Client: A phenylalanine on one of the target's helices stands out at this site, which also takes in nearby loops. The target is zebrafish serine peptidase inhibitor, Kazal type 2, tandem duplicate 5.

Target sequence: MLAQIVLLLCLSVMATADDDCPLVPNCSRYHLPYCTKEHMPVCGTDGITYANECDLCAKMFEEKRNIILISKRGEC

Starting nanobody: EVQLVESGGGLVQAGGSLRLFCAASGFTFSEYQLAWLRQAPGKRREWVALIINFARPFYADSVKDRFTISRDNAKNTVSLQMNSLKPEDTAIYFCARIEGSTVSLWGQGTQVTVSS

Predicted structure:
Amino acid sequence: MLAQIVLLLCLSVMATADDDCPLVPNCSRYHLPYCTKEHMPVCGTDGITYANECDLCAKMFEEKRNIILISKRGEC
Amino acid sequence: EVQLVESGGGLVQAGGSLRLFCAASGFTFSEYQLAWLRQAPGKRREWVALIINFARPFYADSVKDRFTISRDNAKNTVSLQMNSLKPEDTAIYFCARIEGSTVSLWGQGTQVTVSS
Repeated sequence: MLAQIVLLLCLSVMATADDDCPLVPNCSRYHLPYCTKEHMPVCGTDGITYANECDLCAKMFEEKRNIILISKRGEC
Repeated sequence: EVQLVESGGGLVQAGGSLRLFCAASGFTFSEYQLAWLRQAPGKRREWVALIINFARPFYADSVKDRFTISRDNAKNTVSLQMNSLKPEDTAIYFCARIEGSTVSLWGQGTQVTVSS
């Protein structure tokens, strides 16, 4: 029940707060490890604030290979 | 015509193994990120494994070292090898195509039940 309600919110059919839905970082559009200094912070599902999406992608592509999604735009 | 179809689910004893398959049709499979997600009754849908266009795999901590995602672009399939299965792995498993930052296509799901 709760997970289905959260999924509906993520699809924006009945929900108003899409920011509560994890987003998949679009890592293929970057030339990792080279990231700009653009300040567009995102909060990772790992609880870490990244300066931008590219920095999150760089972290995910390191040795751990854990999934890190964007839990919300902005700082944690 | 554009679809994802999961298969390979079933009942398995704890400690056992199972291999899920996801077949894609109607689109160029190699151009997308692909994922497996799962949802147990009464729980939130969770991300299990993610594979990037270049076949770089990523996993949730709960399945790391037990599950392996792989893709076969020639056969237009992605698979999930699940080893050392636990009752906590019981869920409906979904294949997903990711476009930009969101899922653009879901499979119907396949049930995996792990008995103790």

Consultant: That residue is the target's Phe61, counting sequentially along each chain rather than by an antibody scheme. Every structure and binding effect here is predicted by a model, not measured in a laboratory. Each round makes substitutions in the parent sequence, the best nanobody so far.

Client: The first round is Pro57Thr in CDR2, where proline only grazes the target's Arg65. What happens?

Consultant: Predicted binding is about unchanged, so the parent sequence stays. Threonine also just brushes Arg65, apparently adding little.

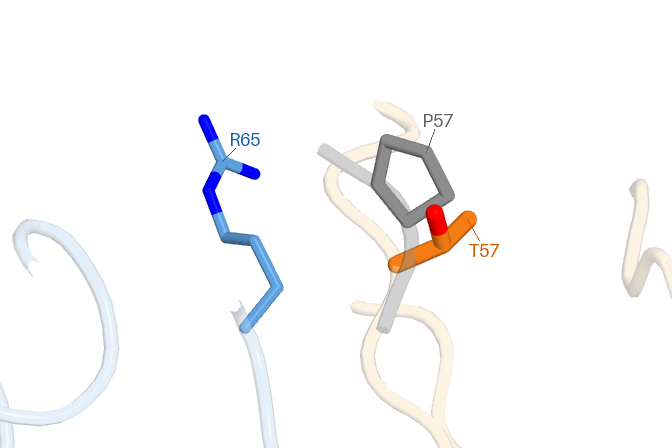
Pro57Thr beside the target's Arg65, with the old side chain gray, the new one orange and target residues blue. In every panel, a dashed line is a polar contact in that particular model; a bond that most other predictions lack is treated as absent in the text.

Client: What about Gln33Tyr in CDR1? The glutamine lightly touches the target's Val24 through Cys27.

Consultant: This is expected to be a stronger binder and becomes the parent sequence. Tyrosine packs against the target's Val24 and Ser28, and hydrogen bonds to the Ser28 side chain and the backbone of Cys27 and Ser28. A broad ring with a polar tip probably suits this partly greasy, partly polar stretch.

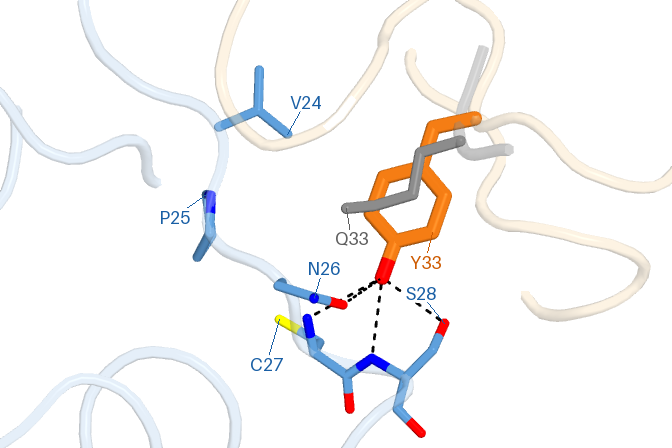
Gln33Tyr with the target's Val24 through Ser28.

Client: Next come Leu50Tyr and Arg56Ala in CDR2, with Ser101Tyr in CDR3. Leucine rests on the target's Ile67 and arginine on Phe61, while serine packs on Leu23 and hydrogen bonds to the Val24 backbone.

Consultant: Together they are predicted to diminish binding sharply, and no reliable complex emerges. Crowding or lost packing could be responsible, but no single substitution can be blamed.

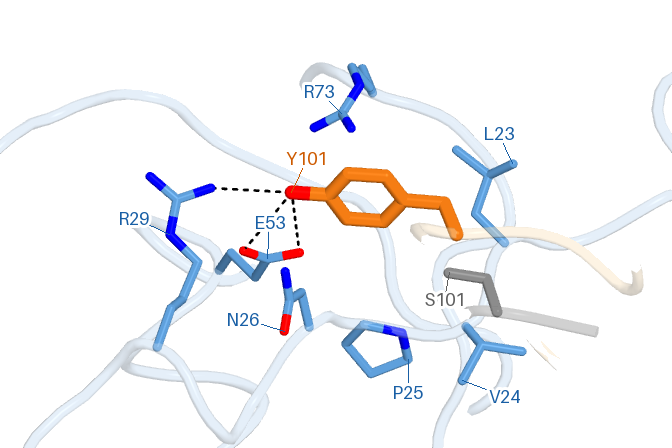
Ser101Tyr near the target's Leu23, Val24, Pro25 and Asn26.

Client: And Tyr59Gln in CDR2? Its backbone hydrogen bonds to the backbone of the target's Arg65 and Ile67.

Consultant: Expect a far weaker binder, with an uncertain placement. Glutamine could make the same backbone bonds, so the contacts don't explain this. Perhaps the ring steadies the nanobody's own strand.

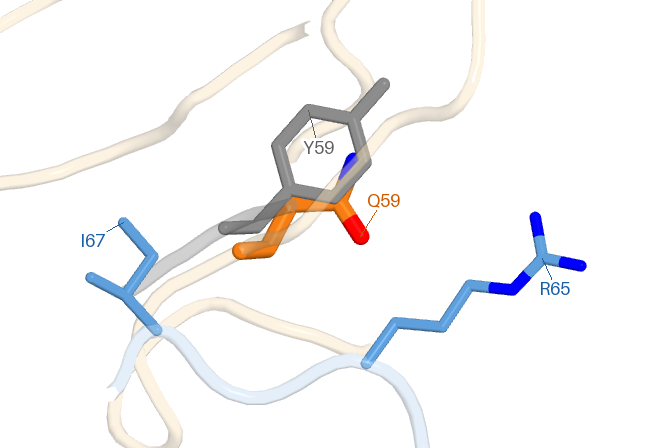
Tyr59Gln with the target's Arg65 and Ile67.

Client: Suppose we combine Tyr33His, Pro57Ala and, in CDR3, Ile98Phe. Tyr33 holds the target's Val24, Cys27 and Ser28, Pro57 skims Arg65, and Ile98 packs against Val24.

Consultant: The trio is predicted to diminish binding greatly, leaving no trustworthy pose. Histidine may fall short of tyrosine's partners, or phenylalanine may crowd the target's Val24.

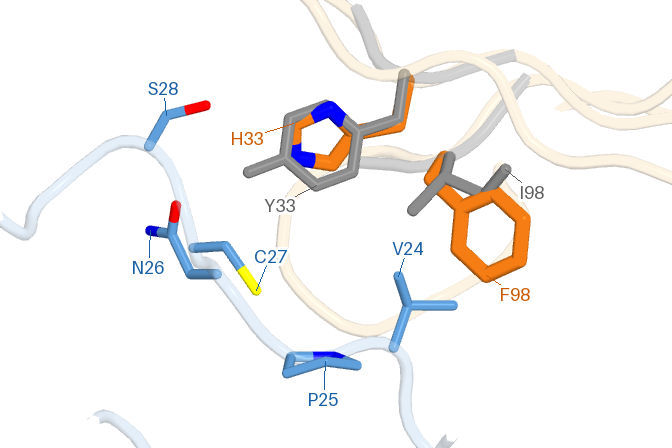
Tyr33His and Ile98Phe overlaid on the parent's pose, with the target's Val24 through Ser28.

Client: How about Thr28Pro, Asn53Thr and Ser101Gly? Thr28 in CDR1 has no lasting target contact, Asn53 in CDR2 brushes the target's Ser28, and Ser101 engages Leu23 and Val24.

Consultant: Predicted binding holds about level, and the parent sequence is retained. Pro28 makes no steady contact either. Thr53 hydrogen bonds to the target's Ser28, and the nanobody's Leu50 gains packing on Val24. Glycine gives up the serine side chain's contacts but keeps the backbone bond to Val24, so gains and losses may cancel.

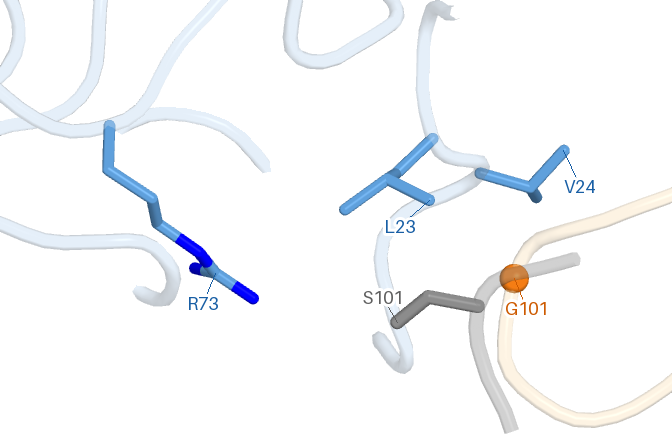
Ser101Gly with the target's Leu23, Val24 and Arg73.

Client: What does Phe58Leu do? That CDR2 ring lies against the target's Met60, Phe61, Arg65 and Ile67.

Consultant: It is expected to be a much weaker binder, without a dependable pose. Leucine is hydrophobic too, but probably covers this wide patch less well.

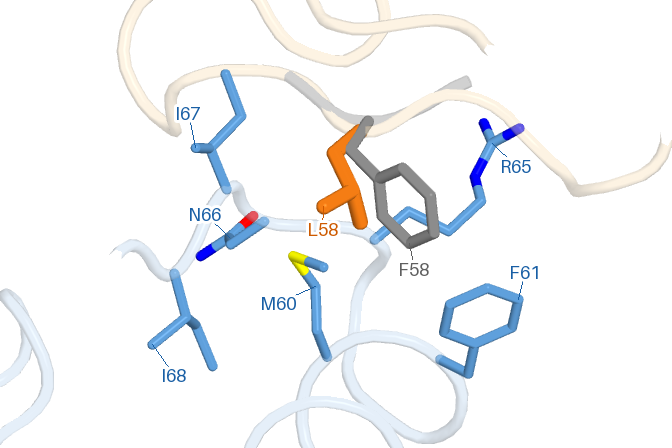
Phe58Leu overlaid on the parent's pose, with the target's Met60, Phe61, Arg65 and Ile67.

Client: Now take Tyr33Met, Tyr59Lys and Ile98Phe. Tyr33 bonds to the target's Cys27 and Ser28, Tyr59 pairs with the Arg65 and Ile67 backbone, and Ile98 meets Val24.

Consultant: These are predicted to diminish binding severely, and the arrangement is unresolved. Methionine lacks tyrosine's hydroxyl, but either of the other substitutions could matter as much.

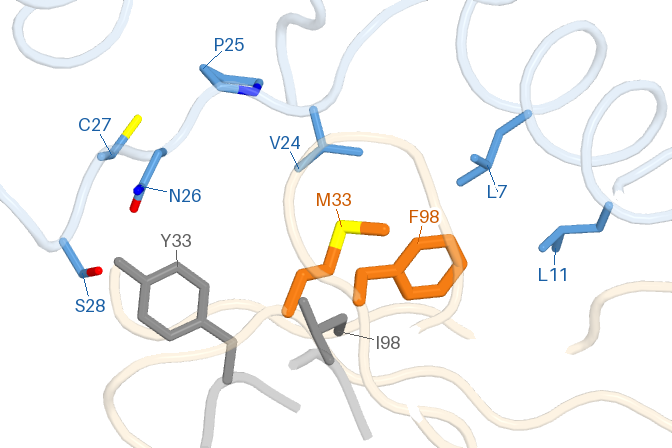
Tyr33Met and Ile98Phe near the target's Val24 through Ser28.

Client: What of Tyr33Leu, Pro57Gly and Ser101Trp? The old residues contact the target's Val24, Cys27 and Ser28, its Arg65 faintly, and its Leu23 and Val24, respectively.

Consultant: The variant is expected to be a far weaker binder and has no convincing placement. Lost hydrogen bonds, a looser CDR2 and tryptophan's bulk are all possible causes.

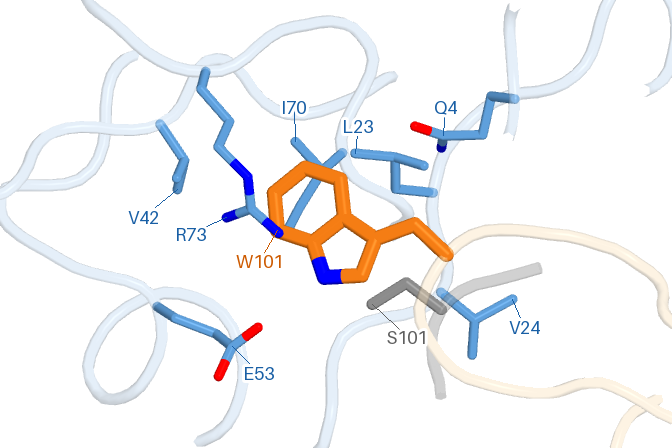
Ser101Trp overlaid on the parent's pose, near the target's Leu23 and Val24.

Client: And Leu50Val, Asn53Met and Pro57Arg? Leu50 packs on the target's Ile67, while the others only graze its Ser28 and Arg65.

Consultant: This set is predicted to diminish binding heavily, with the pose in doubt. Valine may not reach the target's Ile67, and arginine brings a like charge near Arg65, though neither effect is isolated.

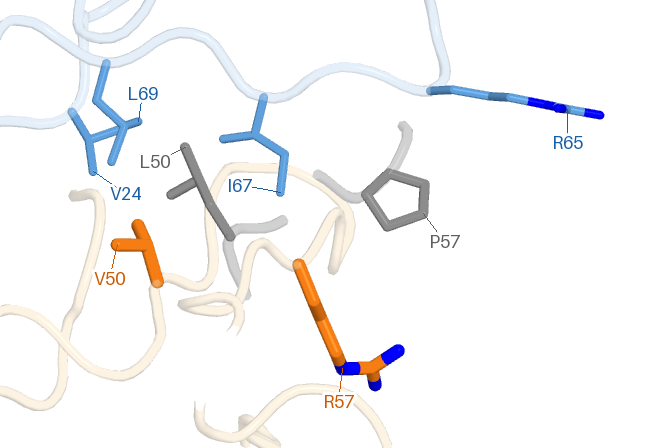
Leu50Val and Pro57Arg with the target's Val24, Arg65, Ile67 and Leu69.

Client: How does Arg56Leu fare? The arginine lies against the target's Phe61.

Consultant: A much weaker binder is expected, with no settled complex. Arginine's long chain and flat, charged tip can cover an aromatic ring in a way that short, branched leucine may not.

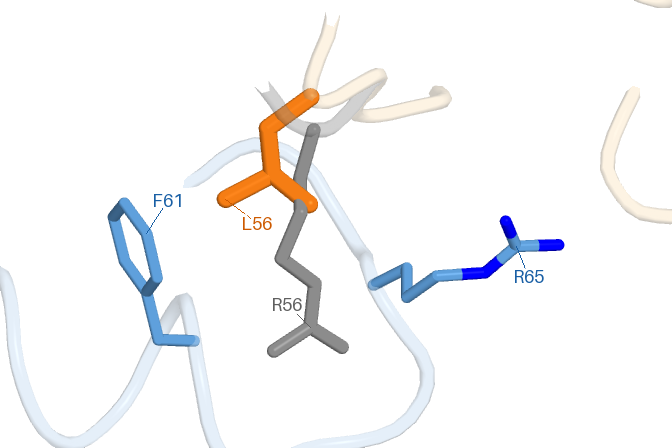
Arg56Leu overlaid on the parent's pose, with the target's Phe61 and Arg65.

Client: Then there is Ile52Tyr in CDR2, where isoleucine also packs on the target's Phe61.

Consultant: It is predicted to boost binding greatly and joins Tyr33 in the parent sequence. Tyrosine hydrogen bonds to the target's Pro25 backbone and packs on Cys27 and Met60, plausibly bridging loop and helix. The nanobody's Tyr33, Leu50 and Phe54 gain packing on the target's Asn26, Val24 and Ser28, respectively, although Tyr33 loses its bond to Cys27.

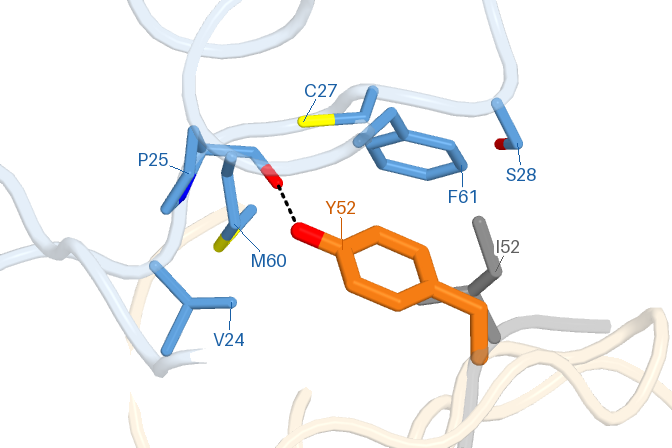
Ile52Tyr with the target's Val24, Pro25, Cys27, Ser28, Met60 and Phe61.

Client: What about Arg56Trp? Arginine now both packs on the target's Phe61 and hydrogen bonds to its backbone.

Consultant: Little change in binding is predicted, so arginine stays. Tryptophan packs on the target's Ser28 and Phe61, and the nanobody's Asn53 gains a bond to Ser28. That may just offset losing arginine's bond, Phe54's packing on Phe61, and the bond from framework Asp61 to the target's Asn66.

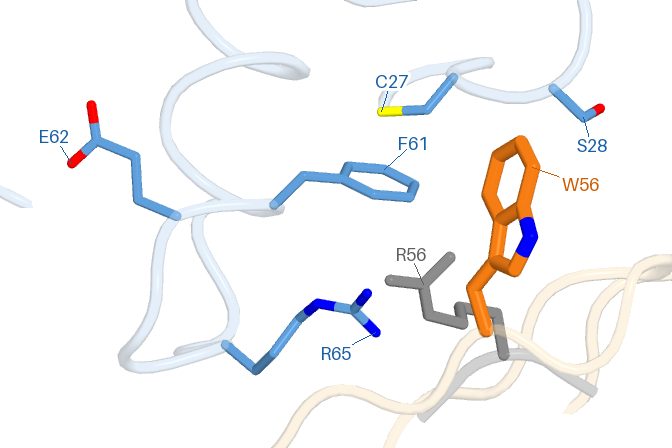
Arg56Trp with the target's Cys27, Ser28, Phe61, Glu62 and Arg65.

Client: And Val103Arg, at a CDR3 position with no steady target contact?

Consultant: That is predicted to diminish binding steeply. Arginine merely grazes the target's Asp20, which doesn't explain the drop. Valine may help support CDR3's shape.

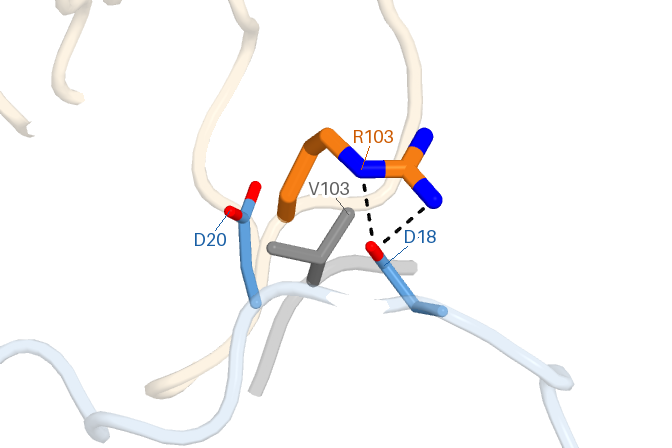
Val103Arg with the target's Asp18 and Asp20.

Client: Ile98Leu swaps one isomer for another against the target's Val24. What follows?

Consultant: It is expected to be a far weaker binder, with no reliable pose. Since size and greasiness are conserved, isoleucine's branching near the backbone may be what fits here.

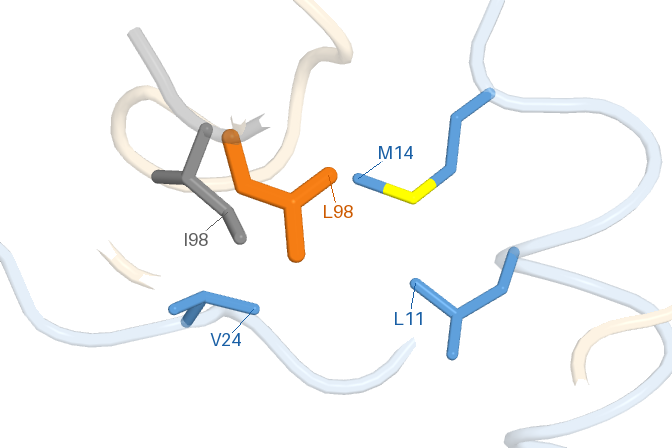
Ile98Leu with the target's Leu11, Met14 and Val24.

Client: How about Ser101Ile? Serine still touches the target's Leu23 and bonds to the Val24 backbone.

Consultant: This is predicted to diminish binding drastically, and the placement is uncertain. Glycine was tolerated in an earlier combination, so bulk near the backbone bond seems a likelier cause than the missing hydroxyl.

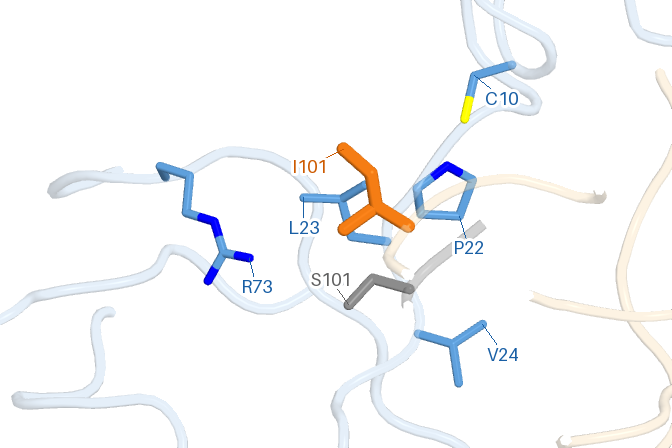
Ser101Ile overlaid on the parent's pose, near the target's Pro22, Leu23 and Val24.

Client: What does Phe58Leu do with Tyr52 present? The ring now covers the target's Met60, Phe61, Arg65, Asn66 and Ile67.

Consultant: A weaker binder is expected again, though the drop is smaller. Leucine keeps the target's Met60, Phe61 and Arg65 but misses Asn66 and Ile67. The nanobody's Trp47, Leu50 and Arg56 each lose a contact too, suggesting that the ring helps seat its neighbors.

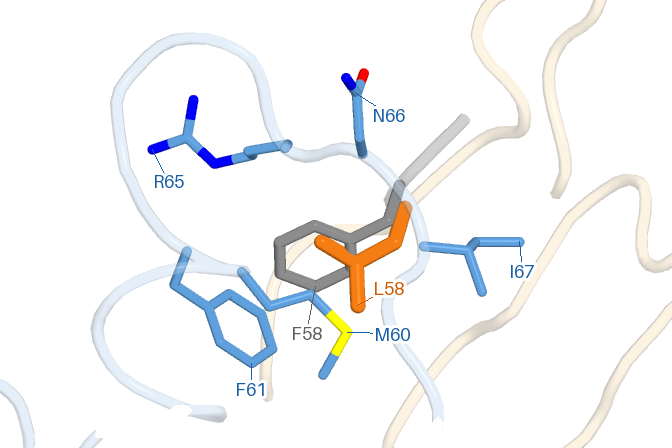
Phe58Leu with the target's Met60, Phe61, Arg65, Asn66 and Ile67.

Client: Consider Tyr52His, Phe54Leu and Ser101Val. Tyr52 engages the target's Pro25, Cys27 and Met60, Phe54 in CDR2 rests on Ser28 and Phe61, and Ser101 meets Leu23 and Val24.

Consultant: The combination is predicted to diminish binding sharply, with no credible pose. Histidine may be too short to bridge the site, or valine too bulky at 101. The effects cannot be separated.

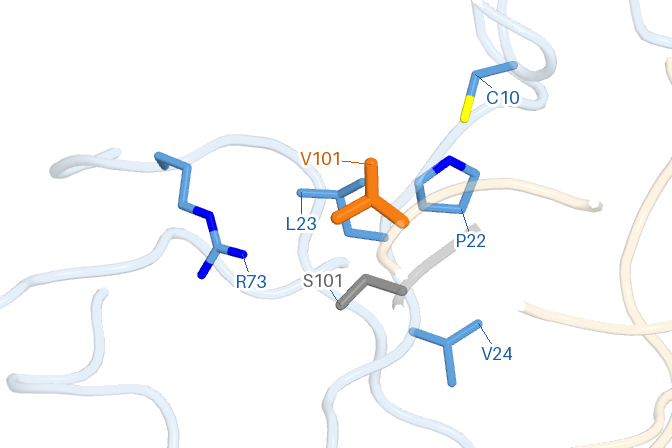
Ser101Val overlaid on the parent's pose, near the target's Pro22, Leu23 and Val24.

Client: And Phe54Asn, Arg56Trp and Ser101Gly? Phe54 packs on the target's Ser28 and Phe61, Arg56 holds Phe61, and Ser101 contacts Leu23 and Val24.

Consultant: This is expected to be a stronger binder, and all three are kept. The pose shifts, with Trp56 spreading over the target's Cys27, Ser28, Leu32 and Phe61. Asn54 only brushes Ser28, and Gly101 retains the Val24 backbone bond. Tyr52 trades packing on the target's Met60 for Pro25, Asn26 and Ser28, while Tyr33 and Trp47 lose some packing. Tryptophan alone was neutral, so a smaller residue at 54 may give it room, but the credit belongs to the combination.

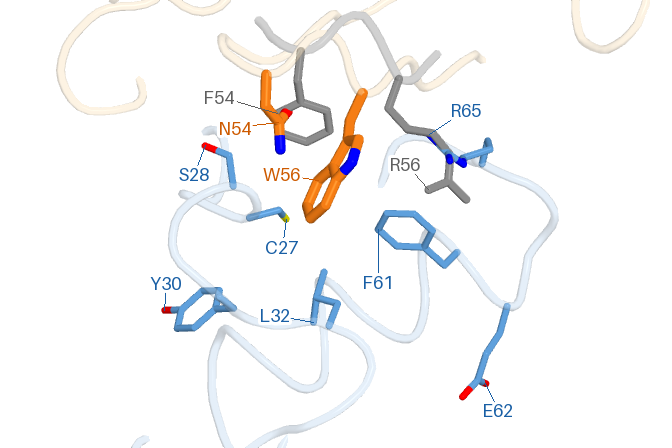
Arg56Trp and Phe54Asn with the target's Cys27, Ser28, Leu32 and Phe61.

Client: Which design is best overall?

Consultant: That last one, carrying Gln33Tyr, Ile52Tyr, Phe54Asn, Arg56Trp and Ser101Gly. It is expected to be a much stronger binder than the start, and its interface is modelled with confidence.

Final sequence: EVQLVESGGGLVQAGGSLRLFCAASGFTFSEYYLAWLRQAPGKRREWVALIYNNAWPFYADSVKDRFTISRDNAKNTVSLQMNSLKPEDTAIYFCARIEGGTVSLWGQGTQVTVSS

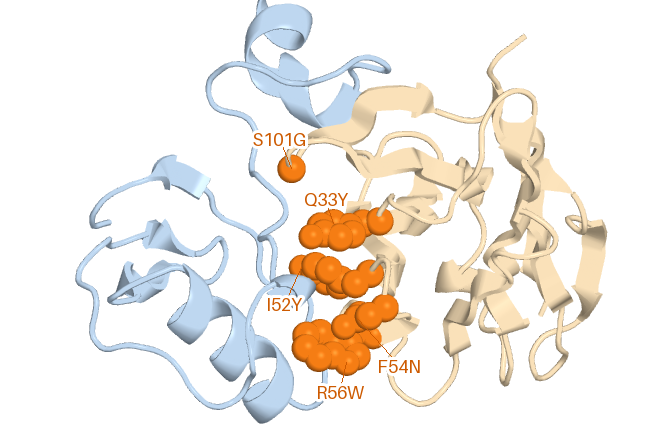
The final complex, with the target pale blue, the nanobody pale orange and the substituted side chains as orange spheres.

Client: So what does this target want from a binder?

Consultant: The predictions favor tyrosines at nanobody positions 33 and 52, combining packing with hydrogen bonds along the target's Pro25 through Ser28. Around the target's Phe61, they favor phenylalanine at 58 and a long or broad side chain at 56, either arginine or tryptophan, the latter doing best alongside Asn54 and Gly101. They support keeping Leu50 and Ile98 against the target's Val24, and Tyr59, whose backbone pairs with the target's Arg65 and Ile67. Position 101 appears to need a small residue, serine or glycine, to preserve its backbone bond to Val24.

They argue against leucine at 56, 58 or 98, glutamine at 59, bulk at 101 and arginine at 103. Even a conservative substitution, or one without direct target contact, can carry a large predicted cost.